The target was the gamma-butyrobetaine hydroxylase-like N-terminal domain-containing protein from Verrucomicrobiota.

Target sequence: MKPTDIQIIGEEMAIKWDNGDESFVRLAKLRKACPCAGCKGEMDVMGNLYKGPDRPYKLSSFRIRTIKYVGGYAIQPTWEDDHSSGLFAFDYLRAVADSPGDE

Starting antibody Fv: VH: QVQLVQSGAEVKKPGASVKVSCKASGYTFTSYAINWMRQAPGQGLEWMGWILPNNGETTYADKFQGRVTFTLDTSISTAYMELSRLRSDDTAVYYCARGPLNADDNPDFDIWGQGTLVTVSS VL: DVVMTQSPLSLPVTLGQPASISCRSSQSRPPYIDNNNLHWYLQKPGQSPQLLIYELSNRASGVPDRFSGSGSGTDFTLKISRVEAEDVGVYYCMQNGIASFTFGQGTKLEIK

Computed backbone of the complex, before any changes:
């Protein structure tokens, strides 16, 4: 399953999927789900956290400056706080959009 | 040395299937996507789709949907492309190329296989 | 789907002279989508394609600095400041879509 269109509408990302589904995910939720080591901390091969997340969020952490398409398999946002190290593969992006949550 | 090495040329009749292999070496196979392209004689490049070796996920270009299947054997770092119900206009050189899966990976199609000529004739 | 249109399709060039190849996308992107998903490949006679320029303007490893890429919006350009005999081949632009890749039809560069 892959996106066919991505738009930023207010504080949400709107995603159209190739099966006709549409998702709306809050930018704050997306930022908090960023999969990079800086946002989740770093793990050893046993899954133990050995380096925690780098920093607390600002208001600018929840605004997207740009989105880069990566290899046709993922998106890589650059946030207004200059964070850009998170790569959202399409299956993960769908999982974040579908997950229950209020962030 | 980073390489993609493809299987040898094939001659097929219309209606048959062909399976082309693409063996990777010199890098971690599951860290890069495998893309397939083809090039008919005297024509340009055409993207056929990709497979992600890390999870087996595939995408096929609309033109090939229903006729092409991508598979993997990760134990030998090899990707396969199978094209069925061959027609004479499927005569082409078929290429594999790798693409990035992670932010620090090398750019799209930095390494290509040598190509596999598939000839479809009666 | 996005269509990438190259011009010219055939480019005879005198050895040592500059060359310029144009690539145009059929669709613009919203301002929040990064415009640097445009790449250039060279296919020399009898060879596989090779990466020349990635992400609009970055030269791949081993590519001479006489090659440069630029562009914005829907219009992209590859320039060769001084054509050498080894530059003969077919040049392709390619743009990443969300979940797809689209090649231009190719520009054949020849020494006249």
């Amino acid at each position: 399953m892959k996106p066919t269109d991505i738009q930023i509408i207010g504080e949400e990302m709107a995603i159209k999927w190739d099966n006709g589904d549409e998702s709306f995910v809050r930018l704050a939720k997306l930022r908090k789900a960023c999969p990079c080591a800086g946002c989740k901390g770093e793990m050893d091969v046993m899954g133990n956290l050995y380096k925690g997340p780098d920093r607390p969020y600002k208001l600018s952490s929840f605004r997207i400056r740009t989105i880069k398409y990566v290899g046709g398999y993922a998106i890589q946002p650059t946030w207004e706080d200059d964070h850009s190290s998170g790569l959202f593969a399409f299956d993960y992006l769908r999982a974040v959009a579908d997950s229950p949550g209020d962030e | 040395q980073v390489q993609l090495v493809q299987s040898g040329a094939e001659v097929k009749k219309p209606g048959a299937s062909v399976k082309v292999s693409c063996k990777a070496s010199g890098y971690t196979f599951t860290s890069y996507a495998i893309n397939w392209m083809r090039q008919a004689p005297g024509q340009g490049l055409e993207w056929m789709g990709w497979i992600l070796p890390n999870n087996g996920e595939t995408t096929y270009a609309d033109k090939f949907q229903g006729r092409v299947t991508f598979t993997l054997d990760t134990s030998i770092s090899t990707a396969y492309m199978e094209l069925s119900r061959l027609r004479s206009d499927d005569t082409a050189v078929y290429y594999c190329a790798r693409g990035p899966l992670n932010a620090d990976d090398n750019p799209d199609f930095d390494i290509w296989g040598q190509g596999t000529l598939v000839t479809v004739s009666s | 789907d996005v269509v990438m249109t190259q011009s010219p399709l055939s480019l005879p060039v005198t050895l040592g002279q500059p060359a310029s190849i144009s690539c145009r996308s059929s669709q613009s992107r919203p301002p929040y989508i990064d415009n640097n998903n445009l790449h250039w490949y060279l296919q020399k006679p009898g060879q596989s394609p090779q990466l020349l320029i990635y992400e609009l303007s970055n030269r791949a490893s081993g590519v001479p600095d006489r090659f440069s890429g630029s562009g914005s919006g829907t219009d992209f350009t590859l320039k060769i400041s001084r054509v050498e005999a080894e530059d003969v081949g077919v040049y392709y632009c390619m743009q990443n879509g969300i979940a797809s890749f689209t090649f231009g039809q190719g520009t054949k560069l020849e020494i006249k």

The structures here were computed rather than measured, so read every effect on binding as a prediction.

The first mutant, H:L52M + L:D34E, ranked about level with the start, which remained the running best. (H: and L: mark the antibody's heavy and light chains, target residues have no prefix, and each chain is numbered sequentially.) In CDR-H2, methionine lay against Tyr73 as leucine had. In CDR-L1, glutamate kept the backbone hydrogen bond with Ile67 and the contact with Lys68, and added a hydrogen bond to Thr66, while L:Ile98 lost touch with Asp5.

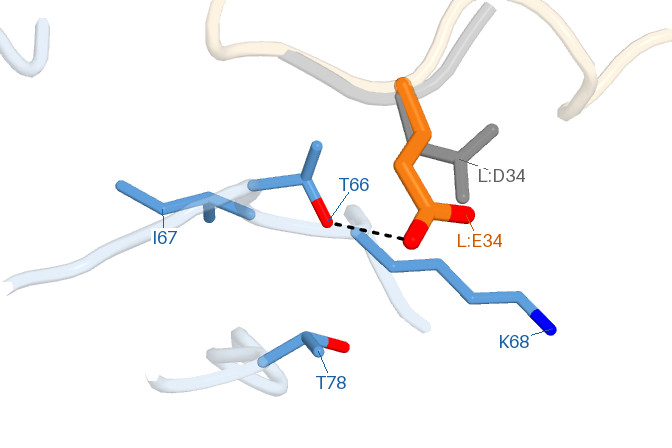
L:D34E beside Thr66, Ile67 and Lys68, with the old side chain gray, the new one orange and target residues blue. In every panel, a dashed line is a polar contact in that particular model; the text counts only contacts that most of the models share.

With L:I98Y, predicted affinity fell. In CDR-L3, L:Ile98 had nestled against Pro3, Thr4, Asp5 and Tyr69, whereas the tyrosine mutant could not be placed reliably on the target. A long, rigid ring may have been too much for a site that accommodated a compact, branched side chain.

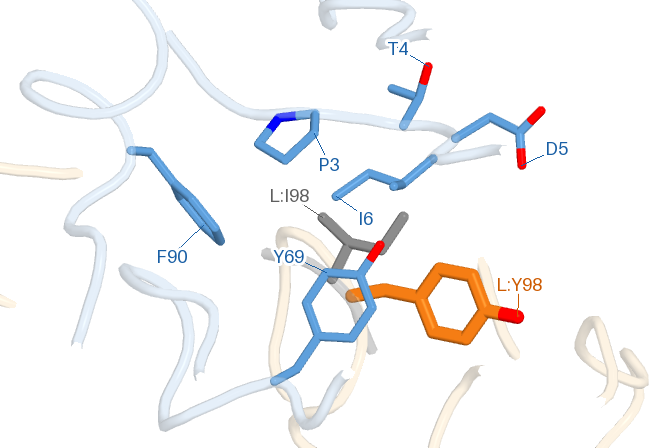
L:I98Y among target residues including Pro3, Thr4, Tyr69 and Phe90.

L:D34Y ranked better and became the running best. Like aspartate, tyrosine paired its backbone with Ile67 and rested against Lys68, so the contacts did not explain the gain. Backbone hydrogen bonds use no side-chain atoms, which may be why this one survived different residues.

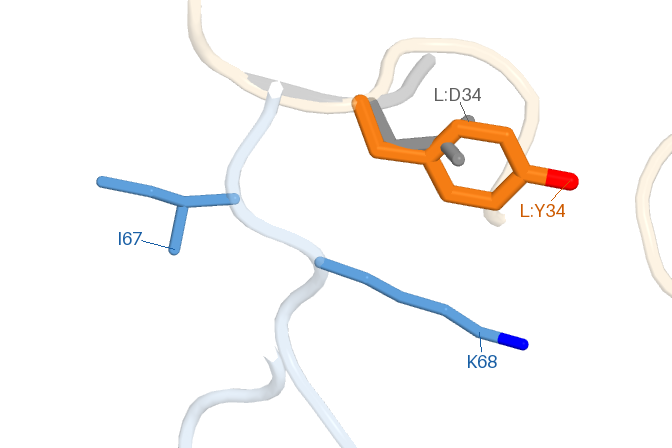
L:D34Y next to the target's Ile67 and Lys68.

Predicted affinity fell sharply for H:N102L + L:E55R. H:Asn102 in CDR-H3 had only grazed Leu87, but L:Glu55 in CDR-L2 had formed a salt bridge with Lys68. The mutant gave no trustworthy binding geometry. Putting a positive charge where the lysine's negative partner had been was the likelier cause, although neither swap was tested alone.

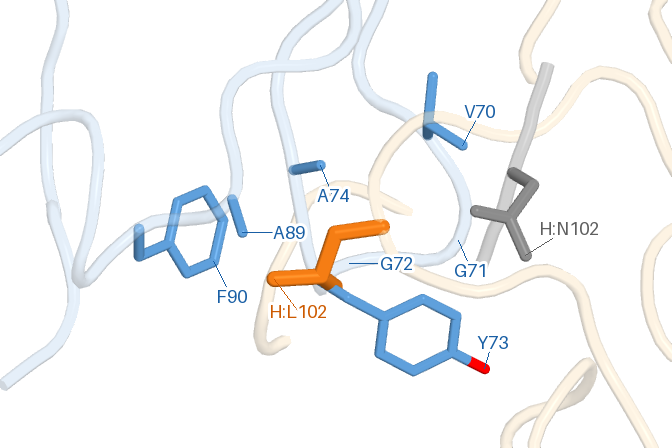
H:N102L laid onto the earlier design's pose, with target residues including Val70, Tyr73 and Phe90.

The swap L:N96L raised predicted affinity and joined L:D34Y in the running best. Both the old and new CDR-L3 side chains merely brushed Tyr69 and Gly71, but nearby L:Ile98 gained contact with Phe90. Replacing a polar amide with a hydrocarbon perhaps helped the loop settle against this largely nonpolar surface.

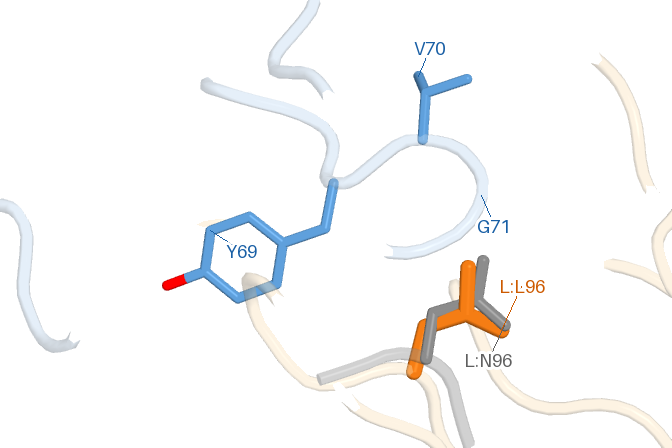
L:N96L near the target's Tyr69, Val70 and Gly71.

H:P100R ranked far worse. The CDR-H3 proline had made only glancing contact with Gly71 and Tyr73. Arginine leaned on Val70 and made a backbone hydrogen bond to Tyr73, but it also brought a positive charge close to Lys68. Repulsion probably outweighed the added contacts.

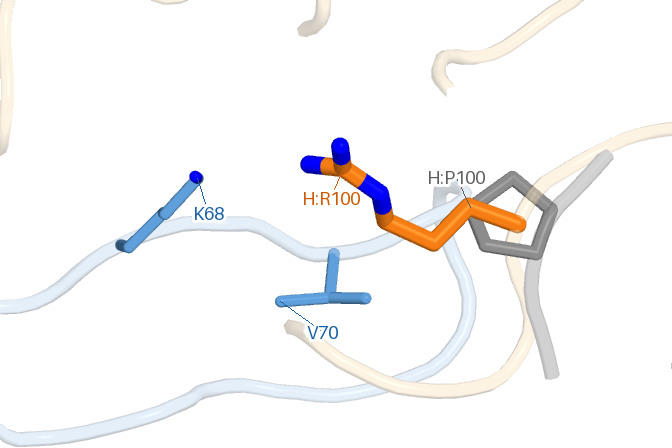
H:P100R with the target's Lys68 and Val70.

For H:W50L + L:Y34D, predicted affinity rose, and both swaps entered the running best. In CDR-H2, tryptophan had touched Gly72 and Tyr73 and hydrogen-bonded to the Gly72 backbone; leucine kept only the packing against Gly72. The restored L:Asp34 made the same contacts as tyrosine, while L:Leu96 now sat firmly against Tyr69, Val70 and Gly71. Removing the bulky ring may have let the target move closer to CDR-L3, though the pairing left the credit uncertain.

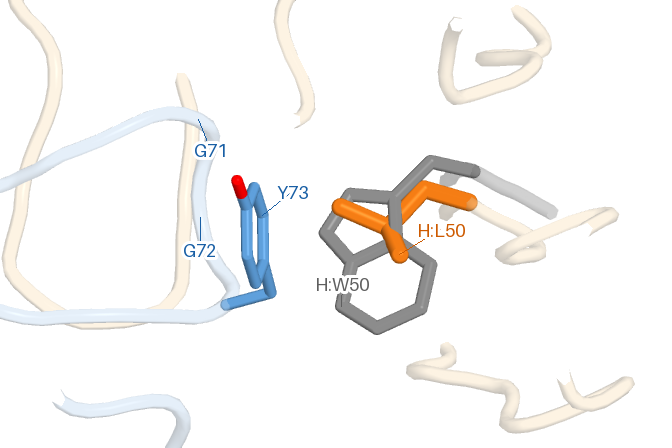
H:W50L beside the target's Gly71, Gly72 and Tyr73.

The mutant L:N37I + L:L96E ranked much worse. L:Asn37 in CDR-L1 had hydrogen-bonded to the Tyr69 backbone, whereas isoleucine, with no polar side-chain atoms, could only lie against that residue. L:Glu96 still met Tyr69 but gave up leucine's contacts with Val70 and Gly71. The lost bond, a charge on a nonpolar patch, or both could have been responsible.

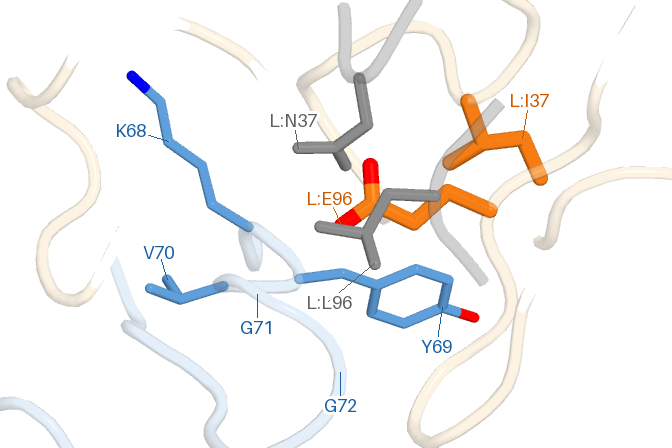
L:N37I + L:L96E along the target stretch from Lys68 to Gly72.

H:P100R was tried again on the newer running best, and predicted affinity fell. Here proline had made a backbone hydrogen bond to Tyr73, which the mutant lost. Arginine again touched Val70 and approached Lys68, supporting the inference that positive charge suited this spot poorly.

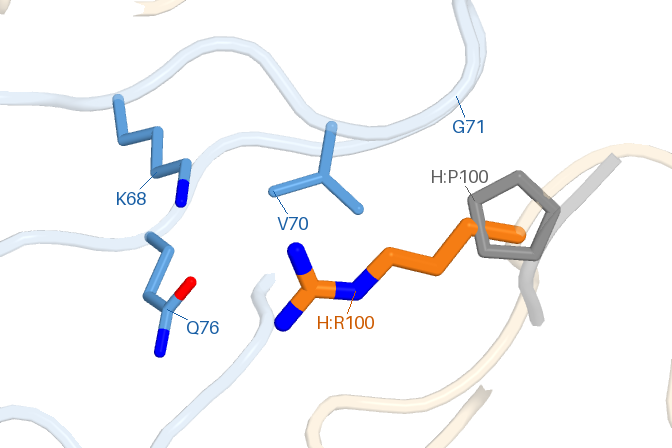
H:P100R with the target's Lys68, Val70, Gly71 and Gln76.

L:I33Y + L:I98W brought a large fall in predicted affinity. L:Ile33 in CDR-L1 had rested on Ile67 and Tyr69, and L:Ile98 had filled a site lined by Pro3, Thr4, Ile6, Tyr69, Ile75 and Phe90. With both made aromatic, no dependable model of the complex emerged. Crowding would fit the earlier L:I98Y result, but the two swaps could not be separated.

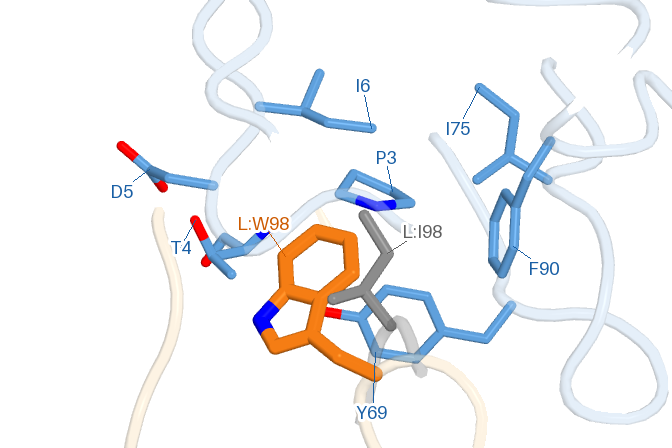
L:I98W among target residues including Pro3, Ile6, Tyr69, Ile75 and Phe90.

The ranking was essentially unchanged by H:E57D + H:D108N, so the running best stood. Shortening the acidic side chain in CDR-H2 still left a negative charge near Asp91. In CDR-H3, H:Asn108 skimmed Gly71 just as aspartate had.

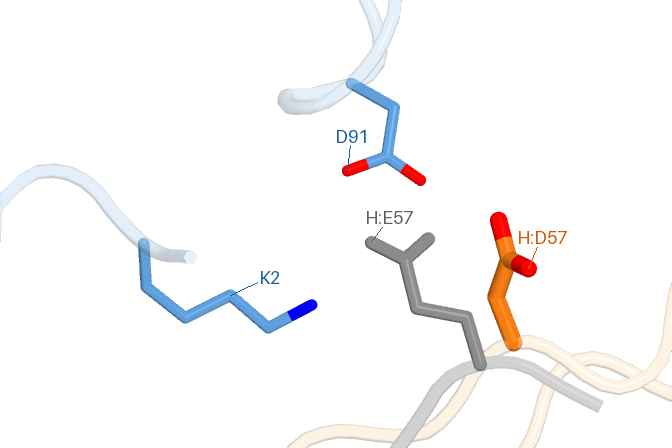
H:E57D near the target's Lys2 and Asp91.

H:P100F + L:A60L ranked better and was carried forward. Phenylalanine lost proline's backbone hydrogen bond to Tyr73 and only lightly touched Val70 and Gly71, while neither L:Ala60 nor L:Leu60, in CDR-L2, made lasting contact with the target. L:Leu96 also lost its packing against Gly71, as did L:Phe101 against Gly72. These contacts did not account for the gain, although tolerance of a large neutral ring suggested that arginine's problem had been charge more than size.

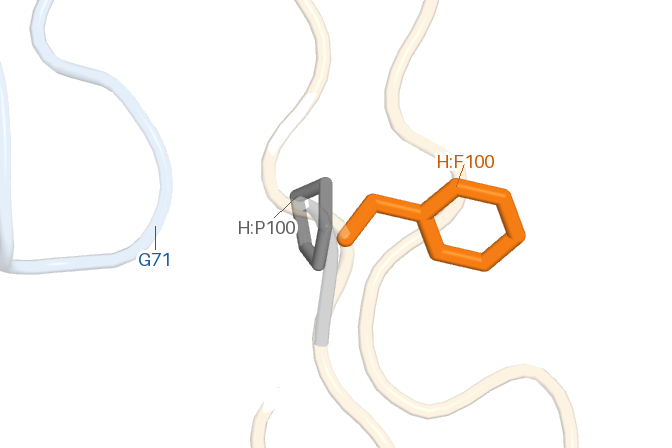
H:P100F beside the target's Gly71.

Predicted affinity fell steeply with L:Y32I + L:I33W. In CDR-L1, L:Tyr32 had lain across Gln7 and Ile8 and hydrogen-bonded to the Ile8 backbone. Isoleucine kept the backbone pairing with Ile67 and touched Ile8, Ile64 and Thr66, but lost Gln7 and the bond to Ile8. L:Trp33 added Ile6 to the existing contacts with Ile67 and Tyr69. Contacts shifted elsewhere too, with losses including the H:Leu101 backbone bond to Tyr73 and the L:Ile98 contact with Ile6. The pair may have nudged the whole interface out of its fit.

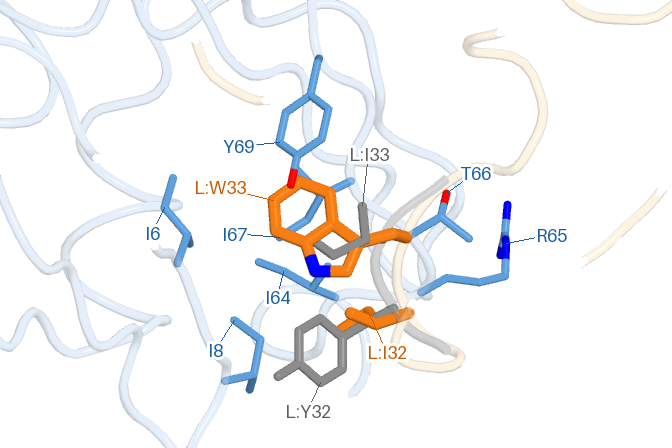
L:Y32I + L:I33W with target residues including Ile6, Ile8, Ile67 and Tyr69.

H:L101F + H:D105E, both in CDR-H3, ranked worse. Phenylalanine stayed against Tyr73 but lacked leucine's backbone hydrogen bond to it, and neither H:Asp105 nor H:Glu105 engaged the target consistently. L:Leu96 regained Gly71. The missing bond was a plausible cause, though the second swap could not be excluded.

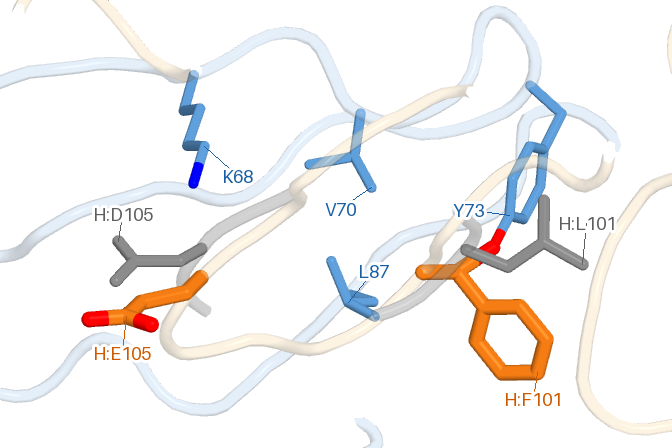
H:L101F + H:D105E with the target's Lys68, Val70, Tyr73 and Leu87.

With H:L101H, predicted affinity held roughly steady, and the swap was not kept. Like leucine, histidine both touched and hydrogen-bonded to Tyr73, and it also reached Val70 and Gly71. Among other shifts, L:Phe101 regained Gly72 and L:Tyr32 lost its bond to Ile8. Set beside phenylalanine, this suggested that a ring was acceptable here if a hydrogen bond to Tyr73 remained.

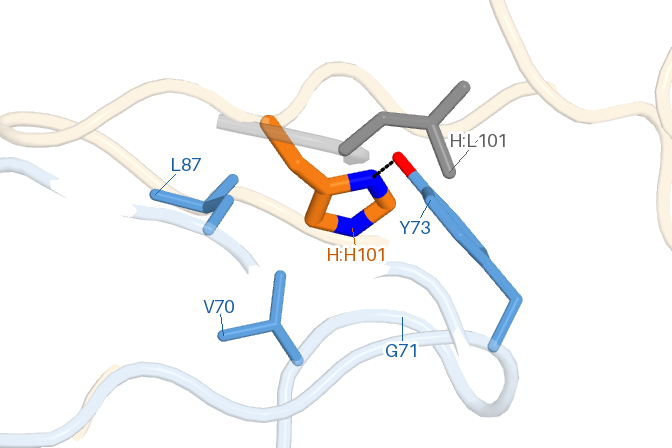
H:L101H with the target's Val70, Gly71, Tyr73 and Leu87.

The overall best was H:W50L + H:P100F + L:A60L + L:N96L, which ranked far better than the start and had a confidently modeled interface.

Its sequence: VH: QVQLVQSGAEVKKPGASVKVSCKASGYTFTSYAINWMRQAPGQGLEWMGLILPNNGETTYADKFQGRVTFTLDTSISTAYMELSRLRSDDTAVYYCARGFLNADDNPDFDIWGQGTLVTVSS VL: DVVMTQSPLSLPVTLGQPASISCRSSQSRPPYIDNNNLHWYLQKPGQSPQLLIYELSNRLSGVPDRFSGSGSGTDFTLKISRVEAEDVGVYYCMQLGIASFTFGQGTKLEIK

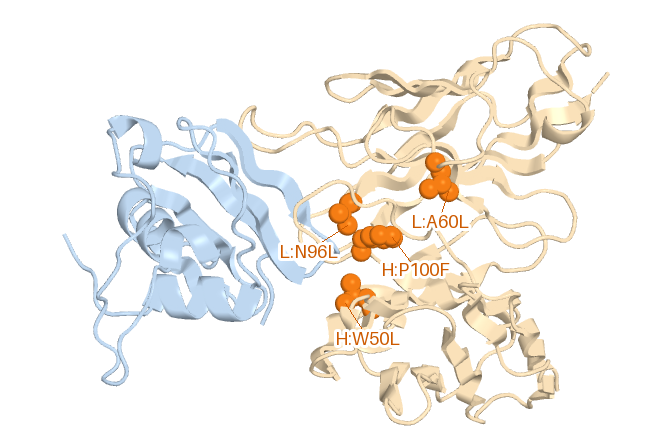
The whole final complex, with the target pale blue, the binder pale orange and side chains that differ from the start as orange spheres.

The predictions favored a binder that gripped the target's Ile67 to Tyr73 stretch and the neighboring N-terminal residues. On the light chain, that meant polar anchors: L:Tyr32 and L:Asn37 bonding to target backbone, and acidic L:Glu55 facing Lys68. Around Tyr69 they favored medium-sized aliphatic side chains, namely L:Ile33, L:Leu96 and L:Ile98, while L:34 kept its backbone pairing with aspartate, glutamate or tyrosine. On the heavy chain they favored leucine at H:50 beside Gly72, an uncharged residue at H:100, and a residue at H:101 that both touched and hydrogen-bonded to Tyr73. They disfavored positive charge near Lys68 and aromatic bulk at L:98. More tentatively, because the evidence came from paired swaps, they also argued against large rings at L:33, a charge at L:96 and trading hydrogen bonds to the Ile8 or Tyr69 backbone for nonpolar contact.